Scientist: The target is the crossover junction endodeoxyribonuclease RuvC from Caldanaerobacter subterraneus subsp. tengcongensis.

Target sequence: MRVLGIDPGIATLGYGVVEYKNNKFSPIVYGAITTDAGVDKAFRLYTLYKGLEDIIKLYRPEIVAIEELFYNKNSKTVITIGEVRGISILAAVNSGVKVYEYTPLQVKQAVVGYGRAEKQQVQQMVKVLLNLDEIPKPDDVADALAVAICHCHSNNMLERLGYGR

Starting binder sequence: HEMTEEEELREYQEERLFFLGNKVADSKTLTKATRRFFLTLILAQLKEVTDGQADYSKLERAMQ

The predicted pose of the binder on its target:
């Protein structure tokens, strides 16, 4: 199974493509798409959309995994994250790829085994699980990889619960 | 004998916790303190899910 994880952000969108096979994780590609605050928002969103479309086309993930958005009151950051999530979902759907969403609790539980894990602990386990030389930077990249790992664990559980169908 | 959905979920959780624990125990790059920290969390969850009735010896040795 090959999964693209996304950590949506207008200035920095983290992405990671992970392959899960025979109970082993393998990193395929990971990095960030960046945009300049001096550029009009519509073109920044277009840059992110095209970058994601190119990644999907090149690496052919079966699934896109994105962290679920929880609202706290009236943040401009939340609106902009919602816009980036929207174009990310659209890039996946336009490429024929299914989208799944995960809460921060689900990601932490899947990656560390503990739902109240700190961000640093999640990043350390990403390094361990993917057998990386160092924790990916910027943090958005490690967070995107964590979401991808979360889907791989969650999908295995869904297949198990479907046993005997 | 068909397992219940709850029993399947517990077995899945046990498998995932042992997977994570083994990855931590076998890591070549974690410090001793960091390994002990992760294994403490994982073992606590694992013992809850298994009602204390599994072989934790590899993970417990890796904490030392």
């Amino acid at each position: 199974m090959r999964v693209l994880g996304i950590d949506p952000g207008i200035a920095t969108l983290g992405y990671g493509v992970v392959e899960y096979k025979n109970n082993k994780f393998s990193p395929i590609v990971y990095g960030a798409i960046t945009t300049d605050a001096g550029v009009d928002k519509a073109f920044r969103l277009y840059t992110l959309y095209k970058g994601l479309e190119d990644i999907i086309k090149l690496y052919r993930p079966e699934i896109v995994a994105i962290e679920e958005l929880f609202y706290n009151k009236n943040s401009k950051t939340v609106i902009t994250i919602g816009e980036v999530r929207g174009i990310s979902i659209l890039a996946a759907v336009n490429s024929g790829v299914k989208v799944y969403e995960y809460t921060p609790l689900q990601v932490k539980q899947a990656v560390v085994g503990y739902g109240r894990a700190e961000k640093q602990q999640v990043q350390q386990m990403v390094k361990v699980l993917l057998n990386l030389d160092e924790i990916p930077k910027p943090d958005d990249v490690a967070d995107a990889l964590a979401v991808a790992i979360c889907h791989c664990h969650s999908n295995n559980m869904l297949e198990r619960l479907g046993y005997g169908r | 004998h068909e397992m219940t959905e709850e029993e399947e979920l517990r077995e899945y959780q046990e498998e995932r916790l042992f997977f994570l624990g083994n990855k931590v125990a076998d890591s070549k790059t974690l410090t001793k303190a960091t390994r002990r920290f992760f294994l403490t969390l994982i073992l606590a969850q694992l013992k809850e899910v298994t009602d204390g009735q599994a072989d934790y010896s590899k993970l417990e040795r890796a904490m030392q």

Colleague: Every structure here, like every gain, loss or neutral effect, is a computational estimate rather than a measurement.

Scientist: After Y12F, how well does this binder bind?

Colleague: Probably better than before. Tyr12, in the binder's first helix, lies against the target's His153, Asn156 and Met157 and hydrogen-bonds to the His153 backbone. Phe12 keeps the packing without the bond, so the hydroxyl may cost more to bury than it repays. This becomes the working design.

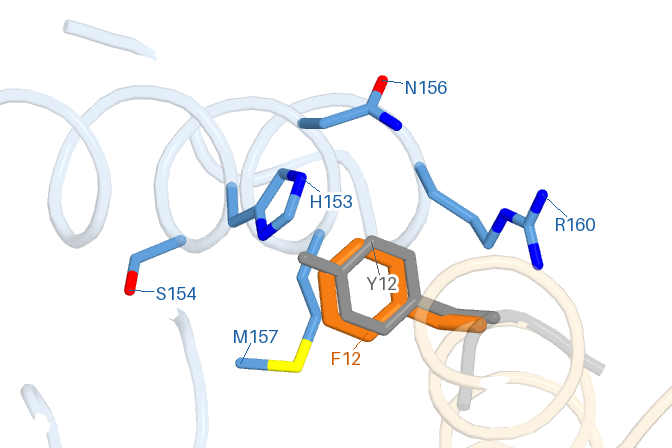
Y12F, with the old side chain gray, the new one orange, and target residues including His153, Asn156 and Met157 blue. In every panel, a dashed line is a polar contact in that particular model; a bond that most other predictions lack is treated as absent in the text.

Scientist: Is L9M deleterious to binding?

Colleague: No, it is predicted to be neutral. Either side chain rests on the target's Met157 from the first helix, so these similarly sized nonpolar residues seem interchangeable. The working design keeps Leu9.

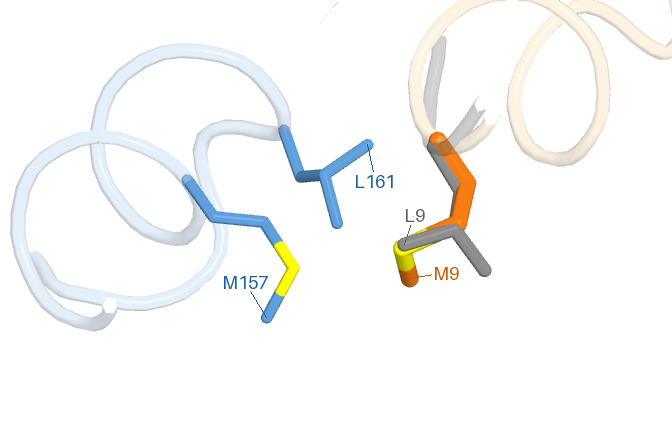
L9M beside target Met157 and Leu161.

Scientist: Does the variant with E8Y and L17H lose or gain affinity?

Colleague: It is predicted to lose a great deal. In the first helix, Glu8 touches the target's Leu161, and Leu17 its Gly113. The variant has no reliable placement on the target, so contacts cannot explain the loss or single out a substitution. Neither is kept.

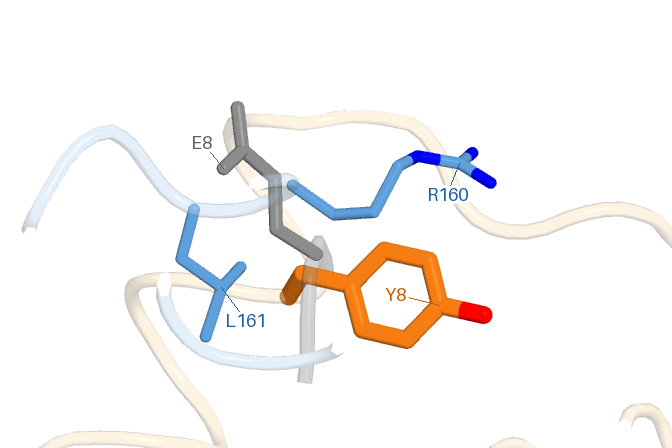
E8Y beside target Arg160 and Leu161.

Scientist: Does pairing E8M with F38W enhance binding?

Colleague: No, it sharply reduces predicted binding. Phe38, in the binder's second helix, sits among the target's Val112, Gln121, Gln124 and Met125. Tryptophan may be too bulky there, but the variant's placement is uncertain and Met8 could share the blame.

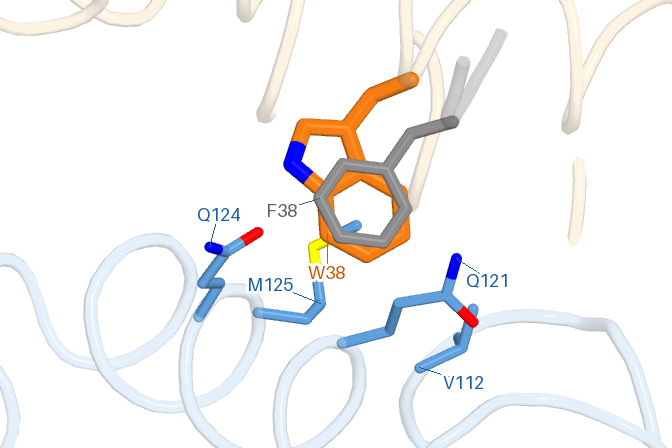
F38W among target Val112, Gln121, Gln124 and Met125.

Scientist: Predict the consequence of E8T with R16H for target engagement.

Colleague: Probably much stronger engagement. Binder Thr8 touches the target's Arg160 as well as Leu161. Further along the first helix, Arg16 only leans on the target's Ala110 and His153, whereas His16 hydrogen-bonds to both, reaching Ala110 through its backbone. A compact polar ring may suit that spot, though neither substitution is tested alone. Both join the working design.

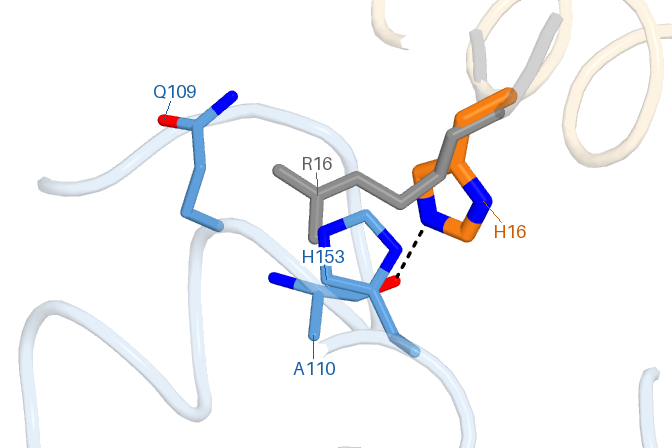
R16H near target Gln109, Ala110 and His153.

Scientist: How well does it bind after the reversal F12Y?

Colleague: Probably less well. Tyr12 retains the packing against the target's His153, Asn156, Met157 and Arg160 and adds hydrogen bonds to His153. Again, those bonds may not compensate for stripping water from the hydroxyl. Phe12 stays.

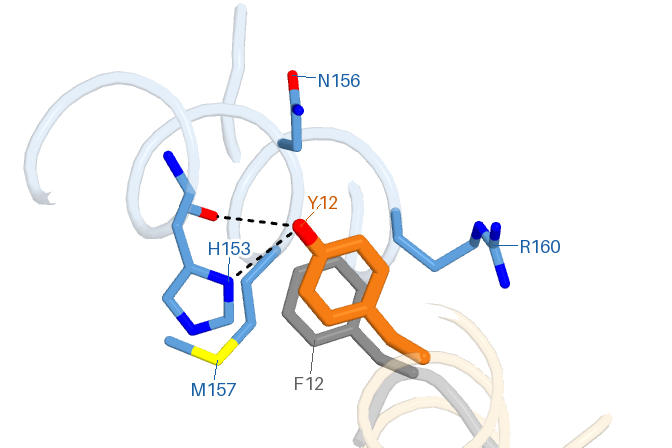
F12Y against target His153, Asn156, Met157 and Arg160.

Scientist: Does L41G harm binding?

Colleague: No, the computed effect is neutral. Glycine gives up most of this second-helix position's contact with the target's Tyr114, but binder Gln45 now meets that ring, perhaps compensating. The working design retains Leu41.

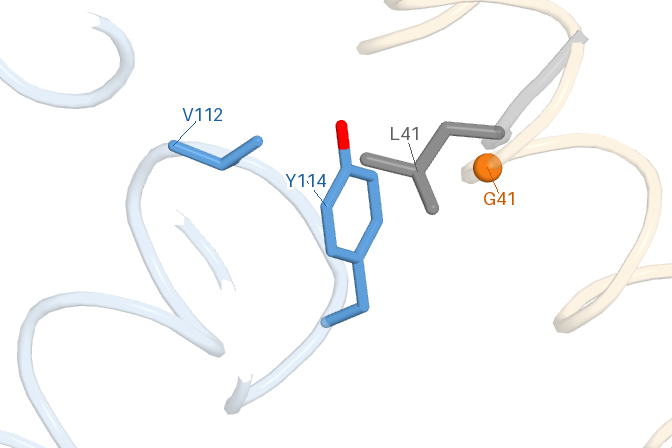
L41G near target Val112 and Tyr114.

Scientist: Is affinity gained or lost with L17F and L20D?

Colleague: Predicted affinity falls steeply. In the first helix, Leu17 touches the target's Gly113, while Leu20 nestles against its Val111, Val112 and Leu129. Burying a charged aspartate in that hydrophobic patch is plausibly costly, but the variant has no dependable bound arrangement, and Phe17 may contribute.

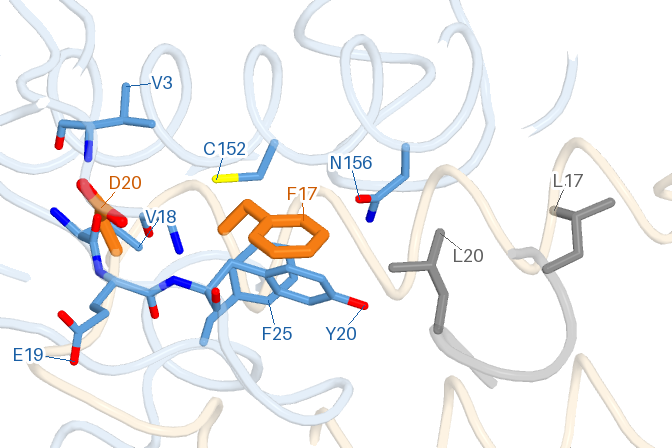
L20D and L17F, with the variant overlaid on the earlier design's pose and target residues including Tyr20, Phe25, Cys152 and Asn156 drawn.

Scientist: Does the E5Y and Q45A variant improve binding?

Colleague: No, modelled binding is far weaker. Near the start of the first helix, Tyr5 keeps Glu5's contact with the target's Leu161 but loses its hydrogen bond to Tyr163. In the second helix, Gln45 only grazes the target's Gly113 and Tyr114, and Ala45 just Gly113. The lost bond is a possible cause, though the two effects are not separated.

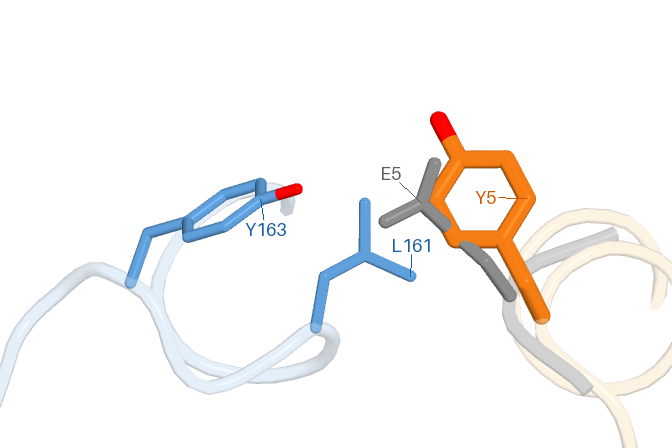
E5Y beside target Leu161 and Tyr163.

Scientist: What should H16L with T34Q do to engagement?

Colleague: Probably weaken it greatly. Binder Leu16 still touches the target's His153 but cannot make histidine's hydrogen bonds to it or to Ala110. Binder Phe19 also trades contact with the target's Leu129 for His153. Position 34, in the second helix, only brushes the target's Gln124 either way, so I suspect the missing bonds.

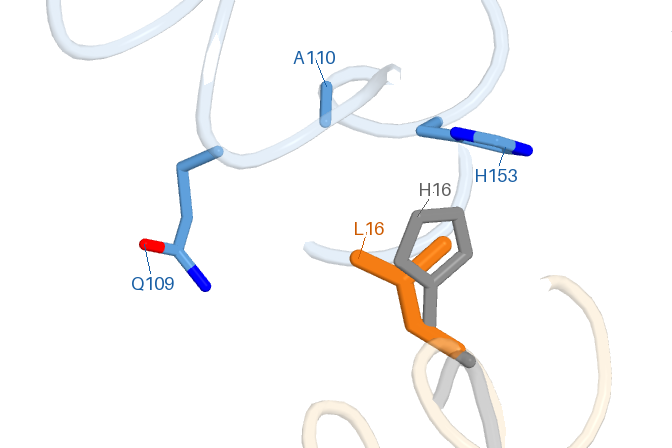
H16L near target Gln109, Ala110 and His153.

Scientist: After F12E and L30I, how does the binder fare?

Colleague: It probably binds far less well. Glu12 forms a salt bridge with the target's Arg160 but no longer packs against Asn156, and binder Phe19 leaves the target's Leu129. In the binder's loop, Ile30 meets the target's Val128 just as Leu30 does. Losing the aromatic ring seems the likelier cause.

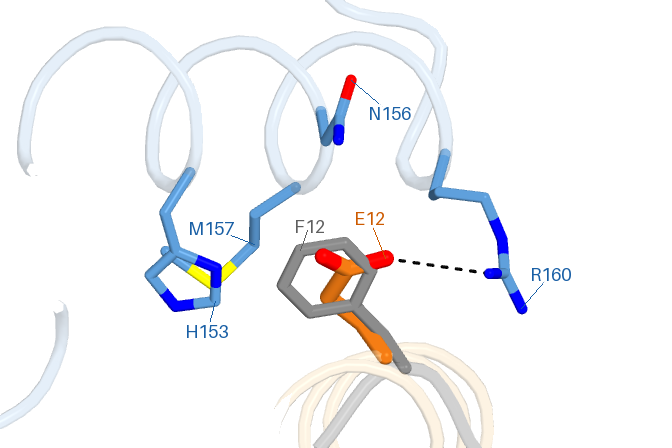
F12E against target His153, Asn156, Met157 and Arg160.

Scientist: Is F37K with F38G deleterious?

Colleague: Yes, it is predicted to be. In the second helix, Phe37 rests on the target's Gln121, whereas Lys37 only skims it and Glu118. Gly38 keeps none of Phe38's contacts, which probably leaves the surface around the target's Val112 and Met125 less covered.

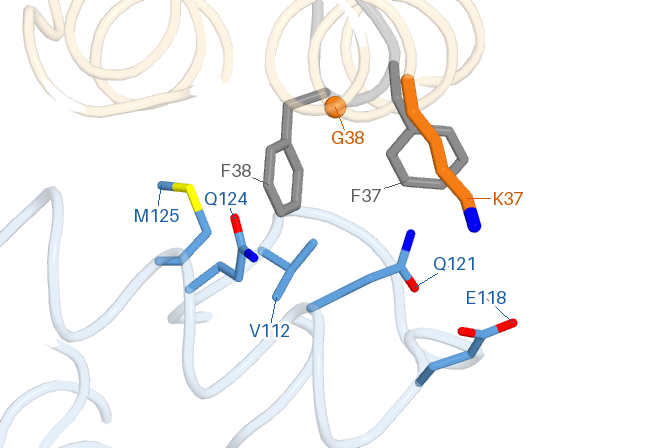
F38G and F37K near target Val112, Glu118, Gln121, Gln124 and Met125.

Scientist: Does F12E with T50D gain or lose affinity relative to the working design?

Colleague: It is expected to lose affinity. Second-helix position 50 makes no lasting target contact before or after. Glu12 again pairs with the target's Arg160, but its packing shrinks to Met157 alone. Both Glu12 variants suggest that a salt bridge is a poor replacement for the ring.

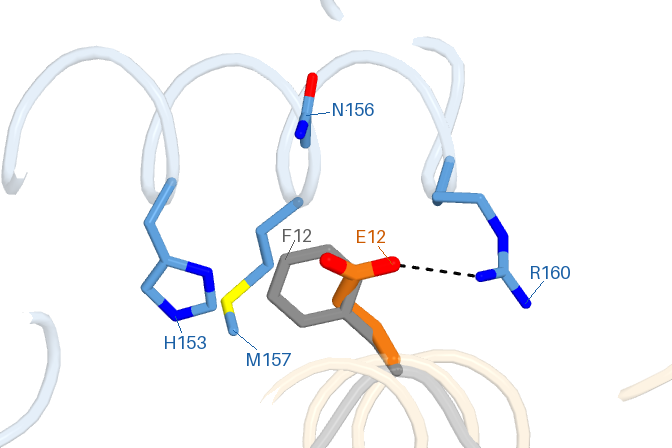
F12E with target His153, Asn156, Met157 and Arg160.

Scientist: Does F38Y enhance binding?

Colleague: No, it greatly reduces predicted binding. Tyr38 keeps the same target neighbours and adds a hydrogen bond to the Gln121 backbone, so the contacts alone don't explain the drop. Since the hydroxyl is the only change, I infer that it crowds the site or is costly to bury.

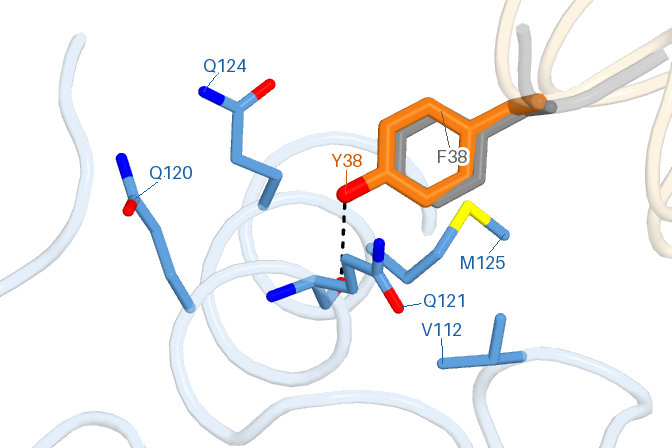
F38Y among target Val112, Gln121, Gln124 and Met125.

Scientist: What do you predict for engagement with S27D and F37S?

Colleague: Probably stronger engagement. In the binder's loop, Asp27 settles against the target's Val128, which Ser27 hardly reaches. Nearby, binder Thr29 gains a hydrogen bond to the target's Lys127, and Leu30 a contact with its Gln124. Ser37 largely lets go of the target's Gln121. A better-seated loop may explain the gain, though neither substitution can take sole credit. Both enter the working design.

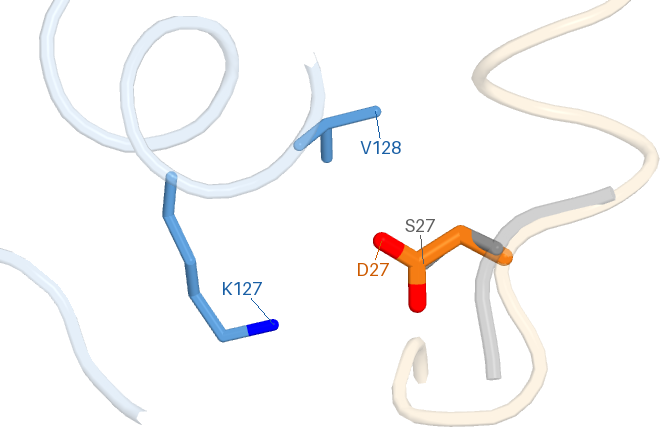
S27D beside target Lys127 and Val128.

Scientist: After V24A and T29I, how well does it bind?

Colleague: Probably much less well. Alanine shortens first-helix Val24, which touches the target's Met125, and isoleucine lacks the hydroxyl with which Thr29 can bond to the target's Lys127. Either could matter, but the variant cannot be placed reliably enough to tell.

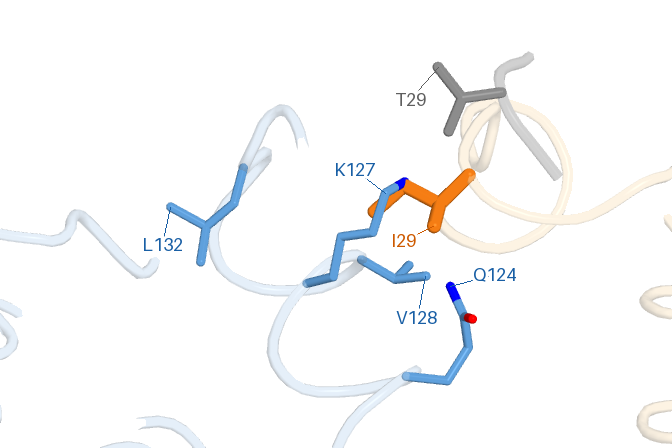
T29I, with the variant overlaid on the earlier design's pose and target Gln124, Lys127, Val128 and Leu132 drawn.

Scientist: Which design is best overall?

Colleague: The one carrying E8T, Y12F, R16H, S27D and F37S, which is predicted to bind far better than the start, with a confidently modelled interface.

Its sequence: HEMTEEETLREFQEEHLFFLGNKVADDKTLTKATRRSFLTLILAQLKEVTDGQADYSKLERAMQ

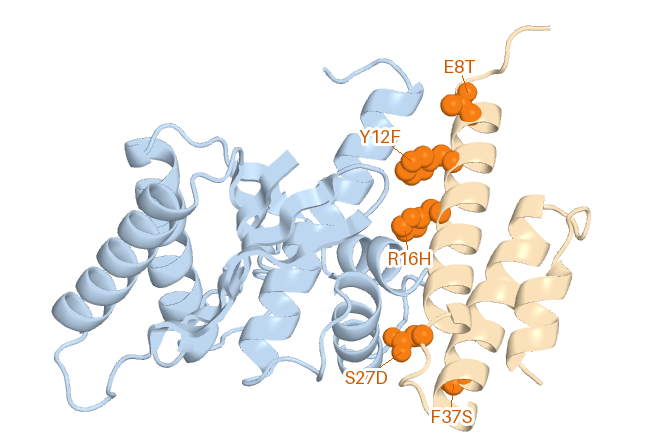
The final complex, with the target pale blue, the binder pale orange and side chains that differ from the start as orange spheres.

Scientist: What does this target want from a binder?

Colleague: The predictions favor phenylalanine at two binder positions: 12, against the target's His153, Asn156, Met157 and Arg160, and 38, against its Val112, Gln121, Gln124 and Met125. Tyrosine does worse at both despite extra hydrogen bonds.

Less certainly, because the evidence comes from paired substitutions, they favor His16 bonding to the target's Ala110 backbone, Glu5 bonding to its Tyr163, and a small Thr8. They also favor nonpolar Leu20 and Val24 over the target's hydrophobic patch around Met125, and a loop with Asp27 and Thr29 against its Val128 and Lys127. Binder positions 9, 37 and 41 appear more forgiving.

The predictions argue against acidic residues at binder positions 12 and 20, leucine at 16, and either enlarging or removing the ring at 38.